Minibinder design against a Flavobacteriaceae DUF4440 domain-containing protein

A glutamate with an isoleucine one helical turn to either side marks this site on the target, a DUF4440 domain-containing protein from Flavobacteriaceae. The starting 79-residue minibinder lays its sheet across that helix. Every binding effect described here is computed from modelled structures, and neither the structures nor the effects are measured.

Target sequence: MKKLIKILLPALVLTLFTSYSYSQRTDFSDRQAIIETTENFFIGDHTASIEHKKLSMHKKGAYRYIKRDGTYDEFIFDLDSAEADTRYKEEILSIEIYGKLALVRARLATNNGKAHYKLFTLHKADGKWKITTITWGSEIKL

Starting binder: DDEDDEELLFLLSQNIYLRRLGDDLYFVLFEINIPEEYVPSLIRYLARFFDRRNFDVEYARVINVDNNRYLIIAIRRRQ

Computed backbone of the complex, before any changes:
């Protein structure tokens, strides 16, 4: 029992070490930094955290979307206030990296079988990834 | 137990993405390849590990990105 626990934990770490990371090391830090930035956005929404919003969102960025009535609207990021938004379970589906530009596709699902899909554009400047645009379409059935 | 915790932290530090995000806030991310049924136990273990070291876990979850599973944890040091 006691030796099994000591063996299982190092084995889990070795699994992390020996997986894909060995062949993918060249882009390891950008991918993880983009995950960090995107998850800070989700944490900011869940916890009403200005701190996490500032860690994730660029001060000149915006929400850009089509309203239900078909018209375009935009919301310049407000990094000085926060309200909790816990309506959604967020899931990052994919990350594409093009130098200092990245695209994150995420699904924001409700308990009643509907979801928004959001696209996040991120830019790397001064060694930091920030969200510059968040756009989405209408809620759809899953 | 303390010896196991130090060994775990050393081994995890070899393969962990860890960033200081603010004065007392840290972001921890690492890829996992364990059966999903063990994830709640791992999160509880790590929460106790951080609690003993005067950190609150503010956020913890498993995510899937491009068929890779990651555990993310946001922790804050208690004042």
């Amino acid at each position: 029992m006691k030796k099994l626990i000591k063996i299982l934990l190092p084995a889990l770490v070795l699994t992390l070490f020996t997986s894909y990371s060995y062949s993918q090391r060249t882009d390891f830090s950008d991918r993880q930094a983009i995950i960090e930035t995107t998850e800070n956005f989700f944490i900011g929404d869940h916890t009403a955290s200005i701190e996490h919003k500032k860690l994730s969102m660029h001060k000149k960025g915006a929400y850009r979307y089509i309203k239900r009535d078909g018209t375009y609207d935009e919301f310049i990021f407000d990094l000085d206030s926060a309200e909790a938004d816990t309506r959604y379970k967020e899931e990052i589906l994919s990350i594409e990296i093009y130098g200092k530009l990245a695209l994150v596709r995420a699904r924001l699902a409700t308990n009643n079988g509907k979801a928004h899909y959001k696209l996040f554009t991120l830019h790397k400047a001064d060694g930091k990834w920030k969200i510059t645009t968040i756009t989405w379409g209408s809620e759809i059935k899953l | 137990d303390d010896e196991d915790d130090e060994e775990l932290l050393f081994l995890l530090s070899q393969n962990i993405y860890l960033r200081r995000l603010g004065d007392d806030l840290y972001f921890v991310l690492f890829e996992i390849n364990i059966p999903e049924e063990y994830v709640p136990s791992l999160i509880r273990y790590l929460a106790r590990f951080f609690d003993r070291r005067n950190f609150d876990v503010e956020y913890a979850r498993v995510i899937n990105v491009d068929n890779n599973r990651y555990l993310i944890i946001a922790i804050r040091r208690r004042q």

Target residues are labelled as such, as in target Glu39, the glutamate above; all others belong to the binder. Each candidate is compared with the parent sequence, the best design so far.

1. With p.Tyr17Asn and p.Glu31Gly, predicted affinity falls. Tyr17, in strand 1, rests against target Gln32 and Glu36 and hydrogen-bonds to the latter, whereas the shorter Asn17 only grazes target Gln32. Position 31 has no steady contact either way, but glycine could loosen strand 2, so either substitution may be responsible. Neither is kept.

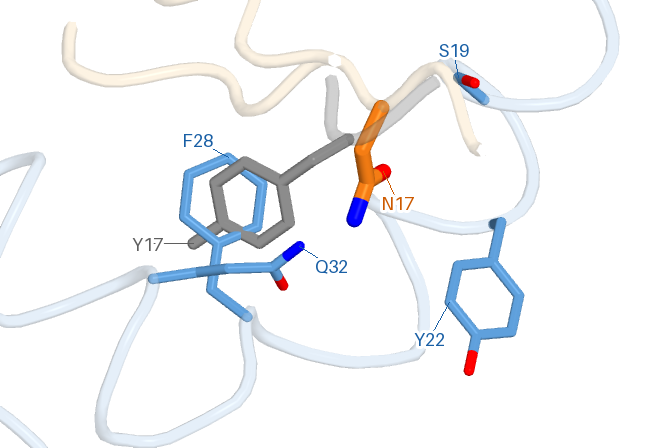
Substitution p.Tyr17Asn, with the old side chain gray, the new one orange, and target Tyr22, Phe28 and Gln32 blue. Here and below, any dashes link polar atoms that lie close in one sampled model; the text goes by what most predictions agree on, which may be fewer bonds.

2. The substitution p.Arg76Gln is predicted to impair binding and is dropped. Neutral glutamine gives up the salt bridge from strand 4 to target Glu51. The binder also shifts, taking Leu25 off target His52 while Asp66 gains hydrogen bonds to the backbone of target Leu93 and Ile95, so the bridge may not be the whole explanation.

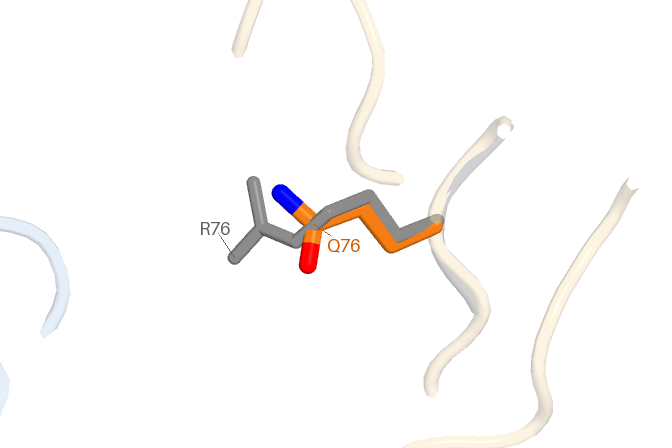
Substitution p.Arg76Gln, with no target residue near enough to draw.

3. Combining p.Leu11Ile and p.Arg61Leu leaves predicted affinity about level, and the parent sequence stays. In strand 3, Leu61 loses arginine's salt bridge to target Glu39 and its hydrogen bond to the backbone of target Glu90. A new backbone pairing between Asp66 and target Leu93 may compensate. Position 11, in helix 1, has no steady partner.

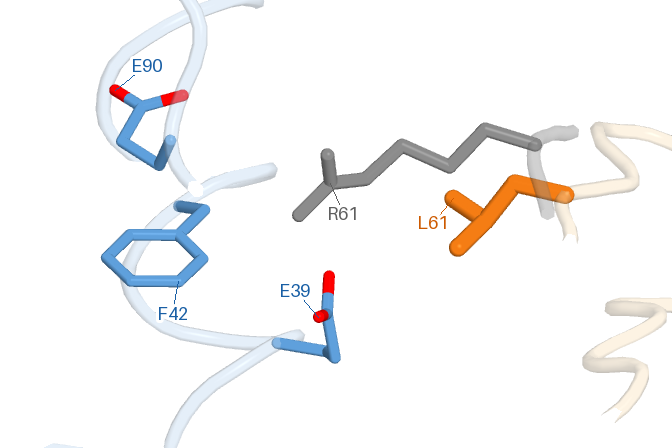
Substitution p.Arg61Leu beside target Glu39, Phe42 and Glu90.

4. Together, p.Phe27Lys and p.Glu31Phe are predicted to destabilize the complex severely and are discarded. Phe27, in strand 2, lies against target Glu36 and Glu39, while Glu31 has no lasting contact. The candidate has no reliable binding arrangement, so its contacts cannot be read. Losing the ring at 27 is a plausible cause, though not isolated here.

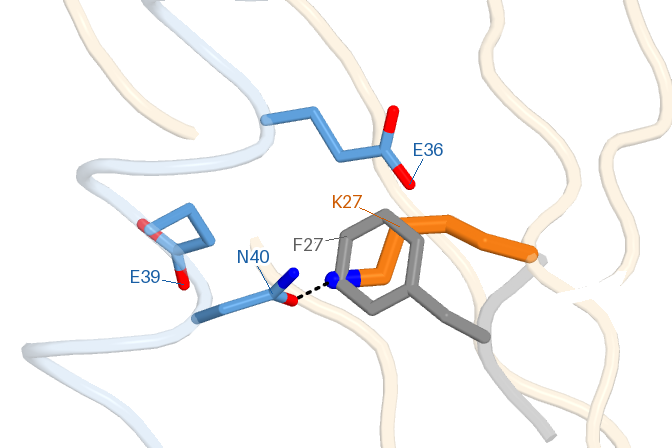
Substitution p.Phe27Lys with target Glu36, Glu39 and Asn40.

5. With p.Tyr17Lys and p.Phe27Arg, the modelled interaction gets far weaker, and the parent sequence stands. Both original rings lie against target Glu36, and without them the binder cannot be placed with confidence. Positive charges might seem suited to this acidic helix, but flexible cations apparently cannot replace broad, rigid packing surfaces.

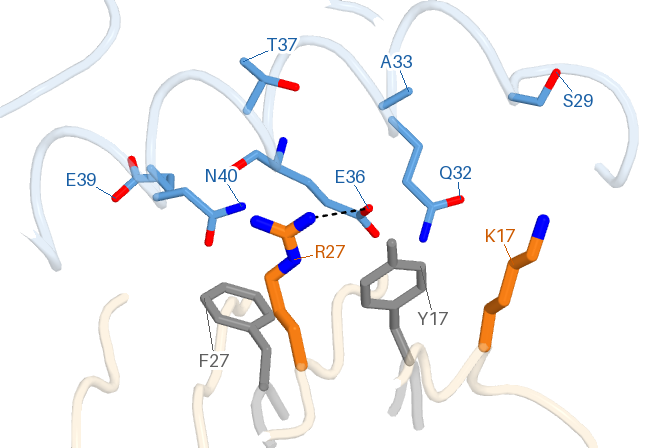
Substitutions p.Tyr17Lys and p.Phe27Arg near target Gln32, Glu36 and Glu39.

6. The pair p.Ile63Val and p.Asn68Phe makes little difference to predicted binding and is not retained. In strand 3, position 63 trades glancing contact with target Ile35 and Glu39 for packing against target Ile92. In strand 4, position 68 loses its faint contact with target Arg31, and the Val65 backbone loses its hydrogen bond to that arginine. These changes may cancel.

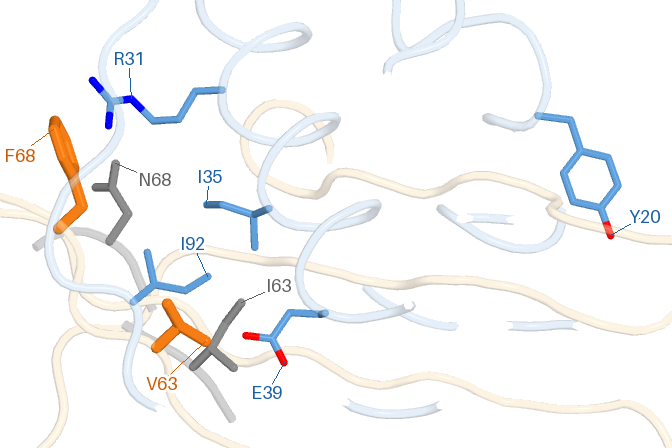
Substitutions p.Ile63Val and p.Asn68Phe with target Arg31, Ile35, Glu39 and Ile92.

7. After p.Leu12Gln and p.Leu25Gln, predicted affinity is essentially unchanged, so neither is kept. Leu25, in strand 2, packs against target His52, which Gln25 merely brushes, and the salt bridge from Arg76 to target Glu51 disappears. Possibly offsetting this, Ile63 meets target Ile35 and Asp66 bonds to the backbone of target Leu93 and Ile95. Position 12, in helix 1, stays unengaged.

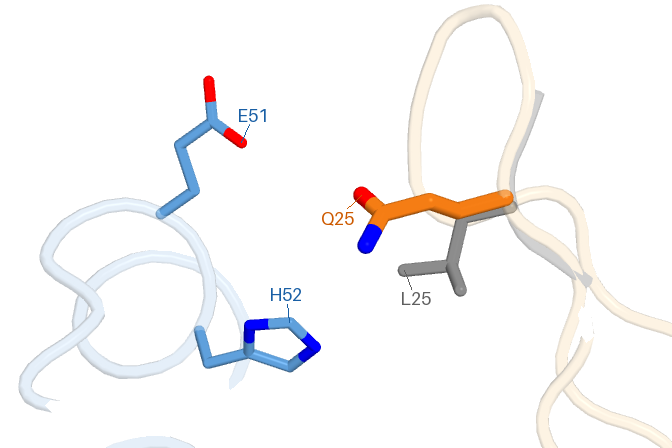
Substitution p.Leu25Gln beside target Glu51 and His52.

8. On its own, p.Phe27His is predicted to impair binding greatly and is rejected. The packing against target Glu36 and Glu39 gives way to a complex with no dependable geometry. This isolates position 27 and suggests that aromaticity is insufficient: histidine's smaller, more polar ring may cover the glutamates' carbon stems poorly.

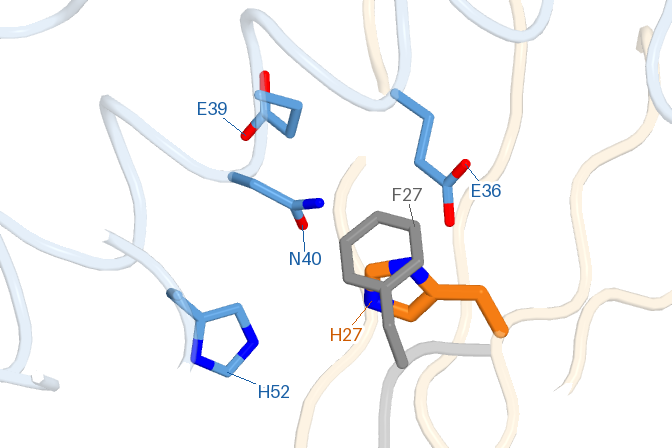
Substitution p.Phe27His among target Glu36, Glu39, Asn40 and His52.

9. With p.Arg19Lys and p.Leu25Ser, the modelled interaction holds about steady, and the parent sequence remains. Lys19, in strand 1, touches target Glu36 without arginine's salt bridge, Ser25 leaves target His52, and Arg76 again parts from target Glu51. Hydrogen bonds from Asp66 to the backbone of target Leu93 and Ile95 may make up the difference.

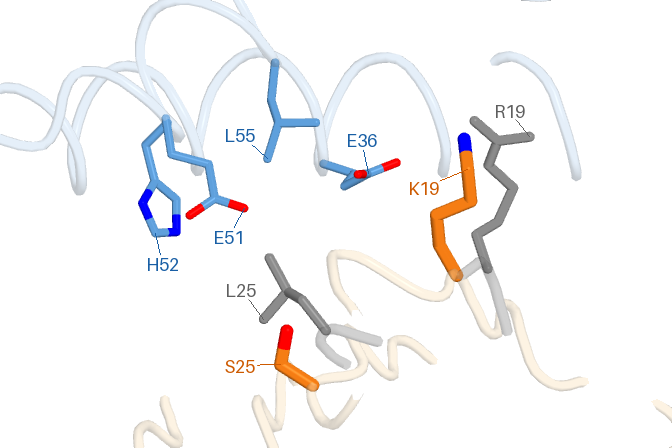
Substitutions p.Arg19Lys and p.Leu25Ser with target Glu36, Glu51, His52 and Leu55.

10. The pair p.Leu29Gln and p.Asp66Glu is predicted to stabilize the complex, and this candidate becomes the parent sequence. Gln29, in strand 2, keeps leucine's contact with target Ile35 while also packing against target Gln32 and hydrogen-bonding to its backbone. Loop residue Glu66 preserves the salt bridge to target Arg31, meets target Ser94 and bonds to the backbone of target Ile95. Longer polar side chains may suit both positions, but their contributions cannot be separated.

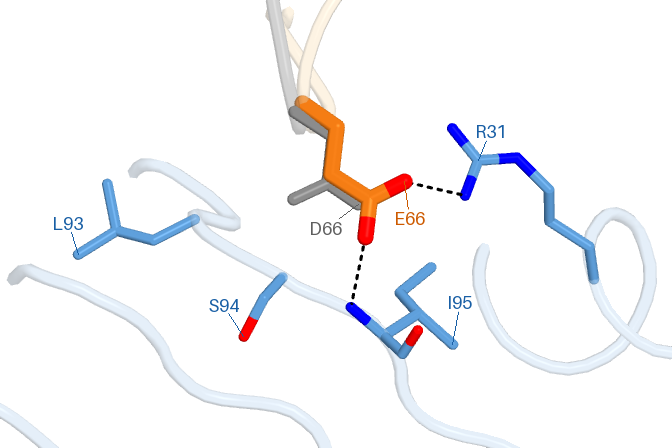
Substitution p.Asp66Glu near target Arg31, Leu93, Ser94 and Ile95.

11. Introducing p.Leu18Ala and p.Tyr59His has no clear effect on predicted affinity, and neither is adopted. His59, in strand 3, retains tyrosine's contact with target Ile43 but loses target His46. Position 18, in strand 1, only skims the target either way. Tyr17 and Ile63 also lose packing, so the contacts do not explain the level result.

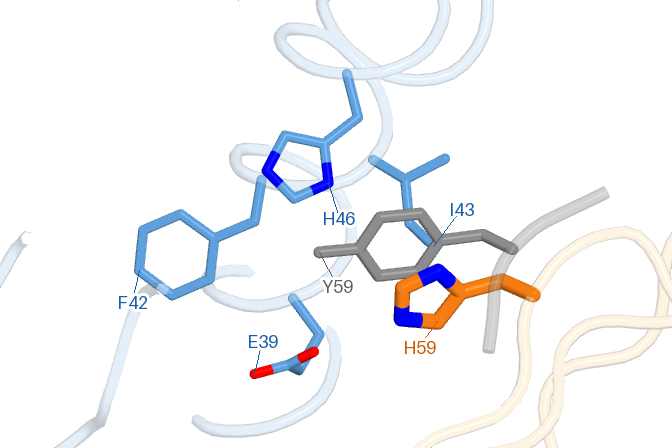
Substitution p.Tyr59His with target Glu39, Phe42, Ile43 and His46.

12. With p.Gln29Arg and p.Val65His, predicted affinity falls sharply, and both are dropped. Arg29 still contacts target Gln32 and Ile35. His65, in strand 3, gains a hydrogen bond to target Glu39 but loses valine's contacts with target Arg31 and Ile95. The salt bridge from Arg61 to target Glu39, the Glu66 bond to target Ile95 and Tyr70 packing against target Ile35 also go. Histidine may fit badly among the target's isoleucines, although Arg29 could share the blame.

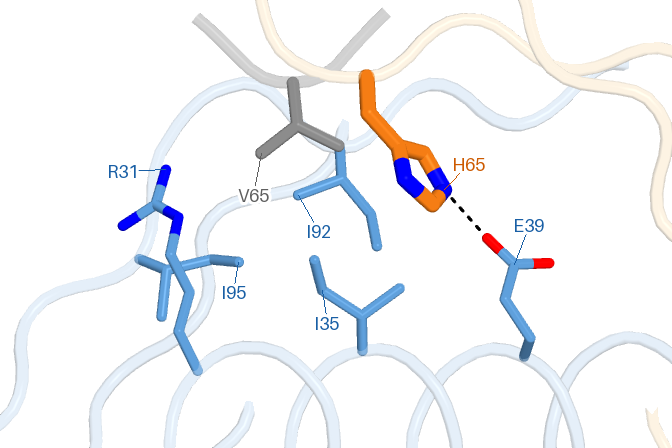
Substitution p.Val65His among target Arg31, Ile35, Glu39, Ile92 and Ile95.

13. On its own, p.Phe27Tyr is predicted to improve binding greatly and joins the parent sequence. The ring still lies against target Glu36 and Glu39, with no hydrogen bond to the target evident for its hydroxyl. The binder shifts, bringing Tyr59 onto target Thr47 and Ile63 onto target Phe42 and Glu90, while Val65 leaves target Ile95. The gain may come from this reseating of the sheet.

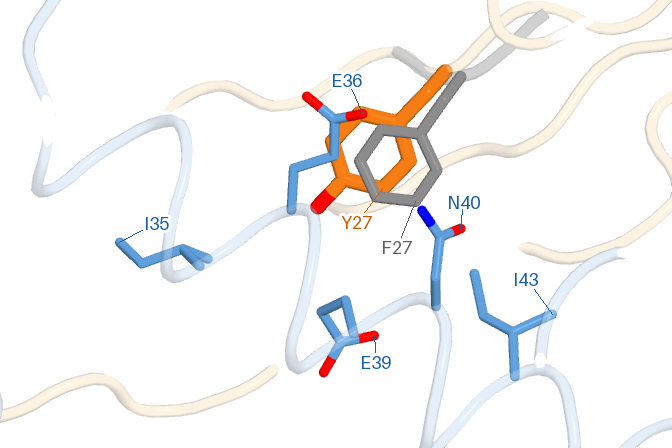
Substitution p.Phe27Tyr with target Ile35, Glu36, Glu39, Asn40 and Ile43.

14. Adding p.Leu21Gln and p.Asn68Glu leaves the modelled interaction about as strong, and neither carries forward. Loop residue Gln21 keeps the contact with target Leu55 and adds hydrogen bonds to target Glu36 and Asn40. Glu68 turns a faint contact with target Arg31 into a salt bridge, but Tyr70 loses its bond to that arginine. The cost of shedding water may also offset the new polar contacts.

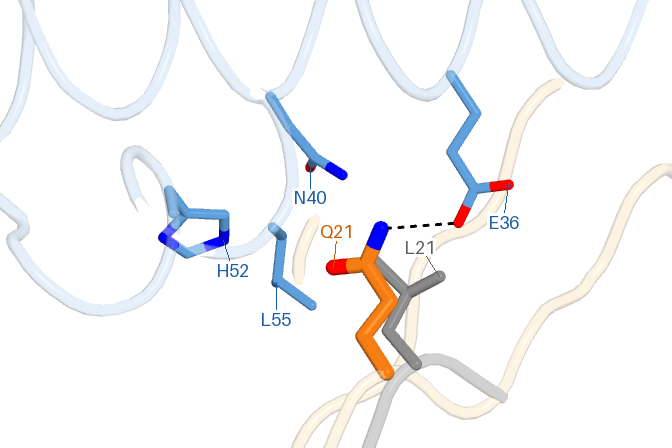
Substitution p.Leu21Gln near target Glu36, Asn40, His52 and Leu55.

15. With p.Phe30Lys, predicted affinity scarcely moves, and the parent sequence is retained. Neither side chain at this strand 2 position engages the target steadily, which may explain the tolerance. Among other shifts, Arg61 exchanges its salt bridge with target Glu39 for a hydrogen bond to target His46.

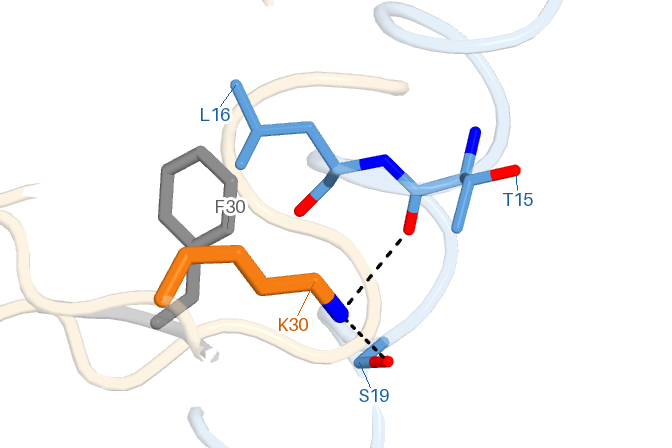
Substitution p.Phe30Lys with target Thr15, Leu16 and Ser19.

16. Together, p.Asn15Arg and p.Leu25Phe make the modelled interaction weaker and are set aside. Phe25 meets target Glu51 and His52 just as leucine does, and position 15, in helix 1, has no steady contact before or after. The binder moves, however, and Tyr59 loses its packing and hydrogen bond with target His46. Extra bulk at 25 might cause this, but Arg15 cannot be excluded.

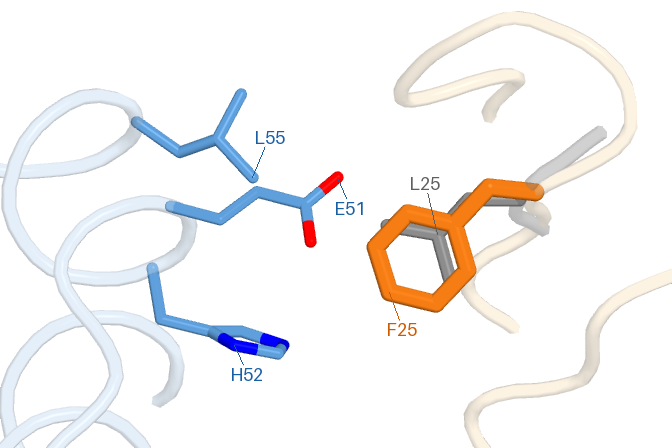
Substitution p.Leu25Phe beside target Glu51, His52 and Leu55.

17. The substitution p.Glu31Asp is predicted to leave binding much the same and is not kept. Neither acid makes a lasting contact from strand 2. Gains elsewhere, including Tyr27 against target Ile43, may balance losses such as the Gln29 hydrogen bond to target Gln32.

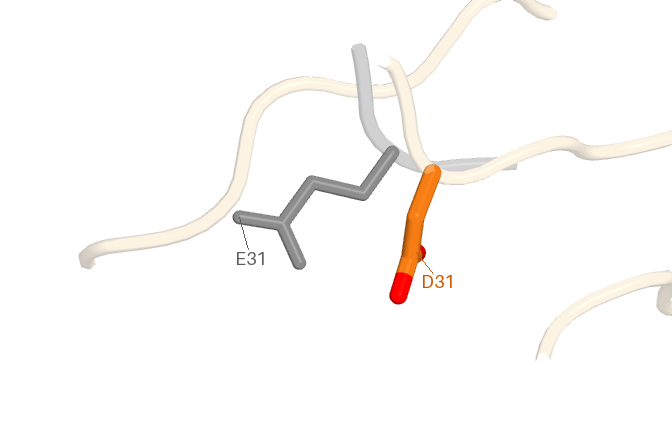
Substitution p.Glu31Asp, with no target residue close enough to show.

The best design overall is candidate 13, which carries p.Phe27Tyr, p.Leu29Gln and p.Asp66Glu. Its interface is confidently modelled, and its predicted binding is far better than that of the starting binder.

Final binder: DDEDDEELLFLLSQNIYLRRLGDDLYYVQFEINIPEEYVPSLIRYLARFFDRRNFDVEYARVINVENNRYLIIAIRRRQ

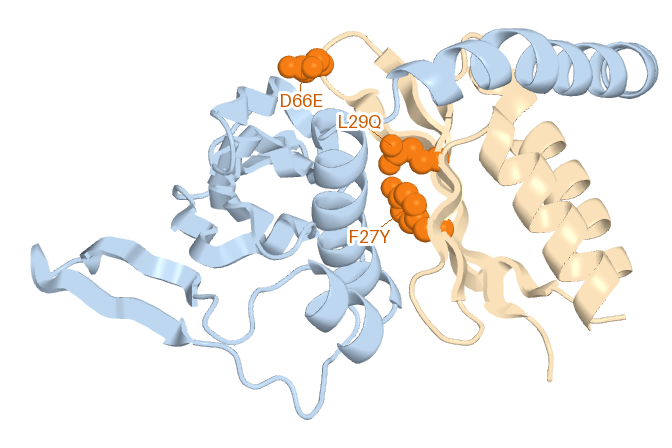
The whole final complex, with the target pale blue, the binder pale orange and side chains that differ from the start as orange spheres.

The predictions favor a sheet that covers target Glu36 and Glu39 with aromatic rings. Position 27 gives the clearest evidence, preferring a six-membered ring, with tyrosine well ahead of phenylalanine. Tyr17 also appears worth keeping, although it is only changed in pairs. Near target Ile35 and Ile92, the favored design uses compact hydrophobic residues at 63 and 65. Gln29 and Glu66 are favored together, reaching target backbone while preserving existing contacts. Arg19, Arg61 and Arg76 pair with target glutamates; the first two can be replaced in paired substitutions with little predicted cost, whereas position 76 prefers arginine to glutamine.

The predictions argue against histidine at 27 and, from paired substitutions, against lysine or arginine there, Arg29 with His65, and Arg15 with Phe25. Added positive charge is no sure gain on this acidic helix, and extra polar contacts at 21 and 68 bring no clear rise in predicted affinity.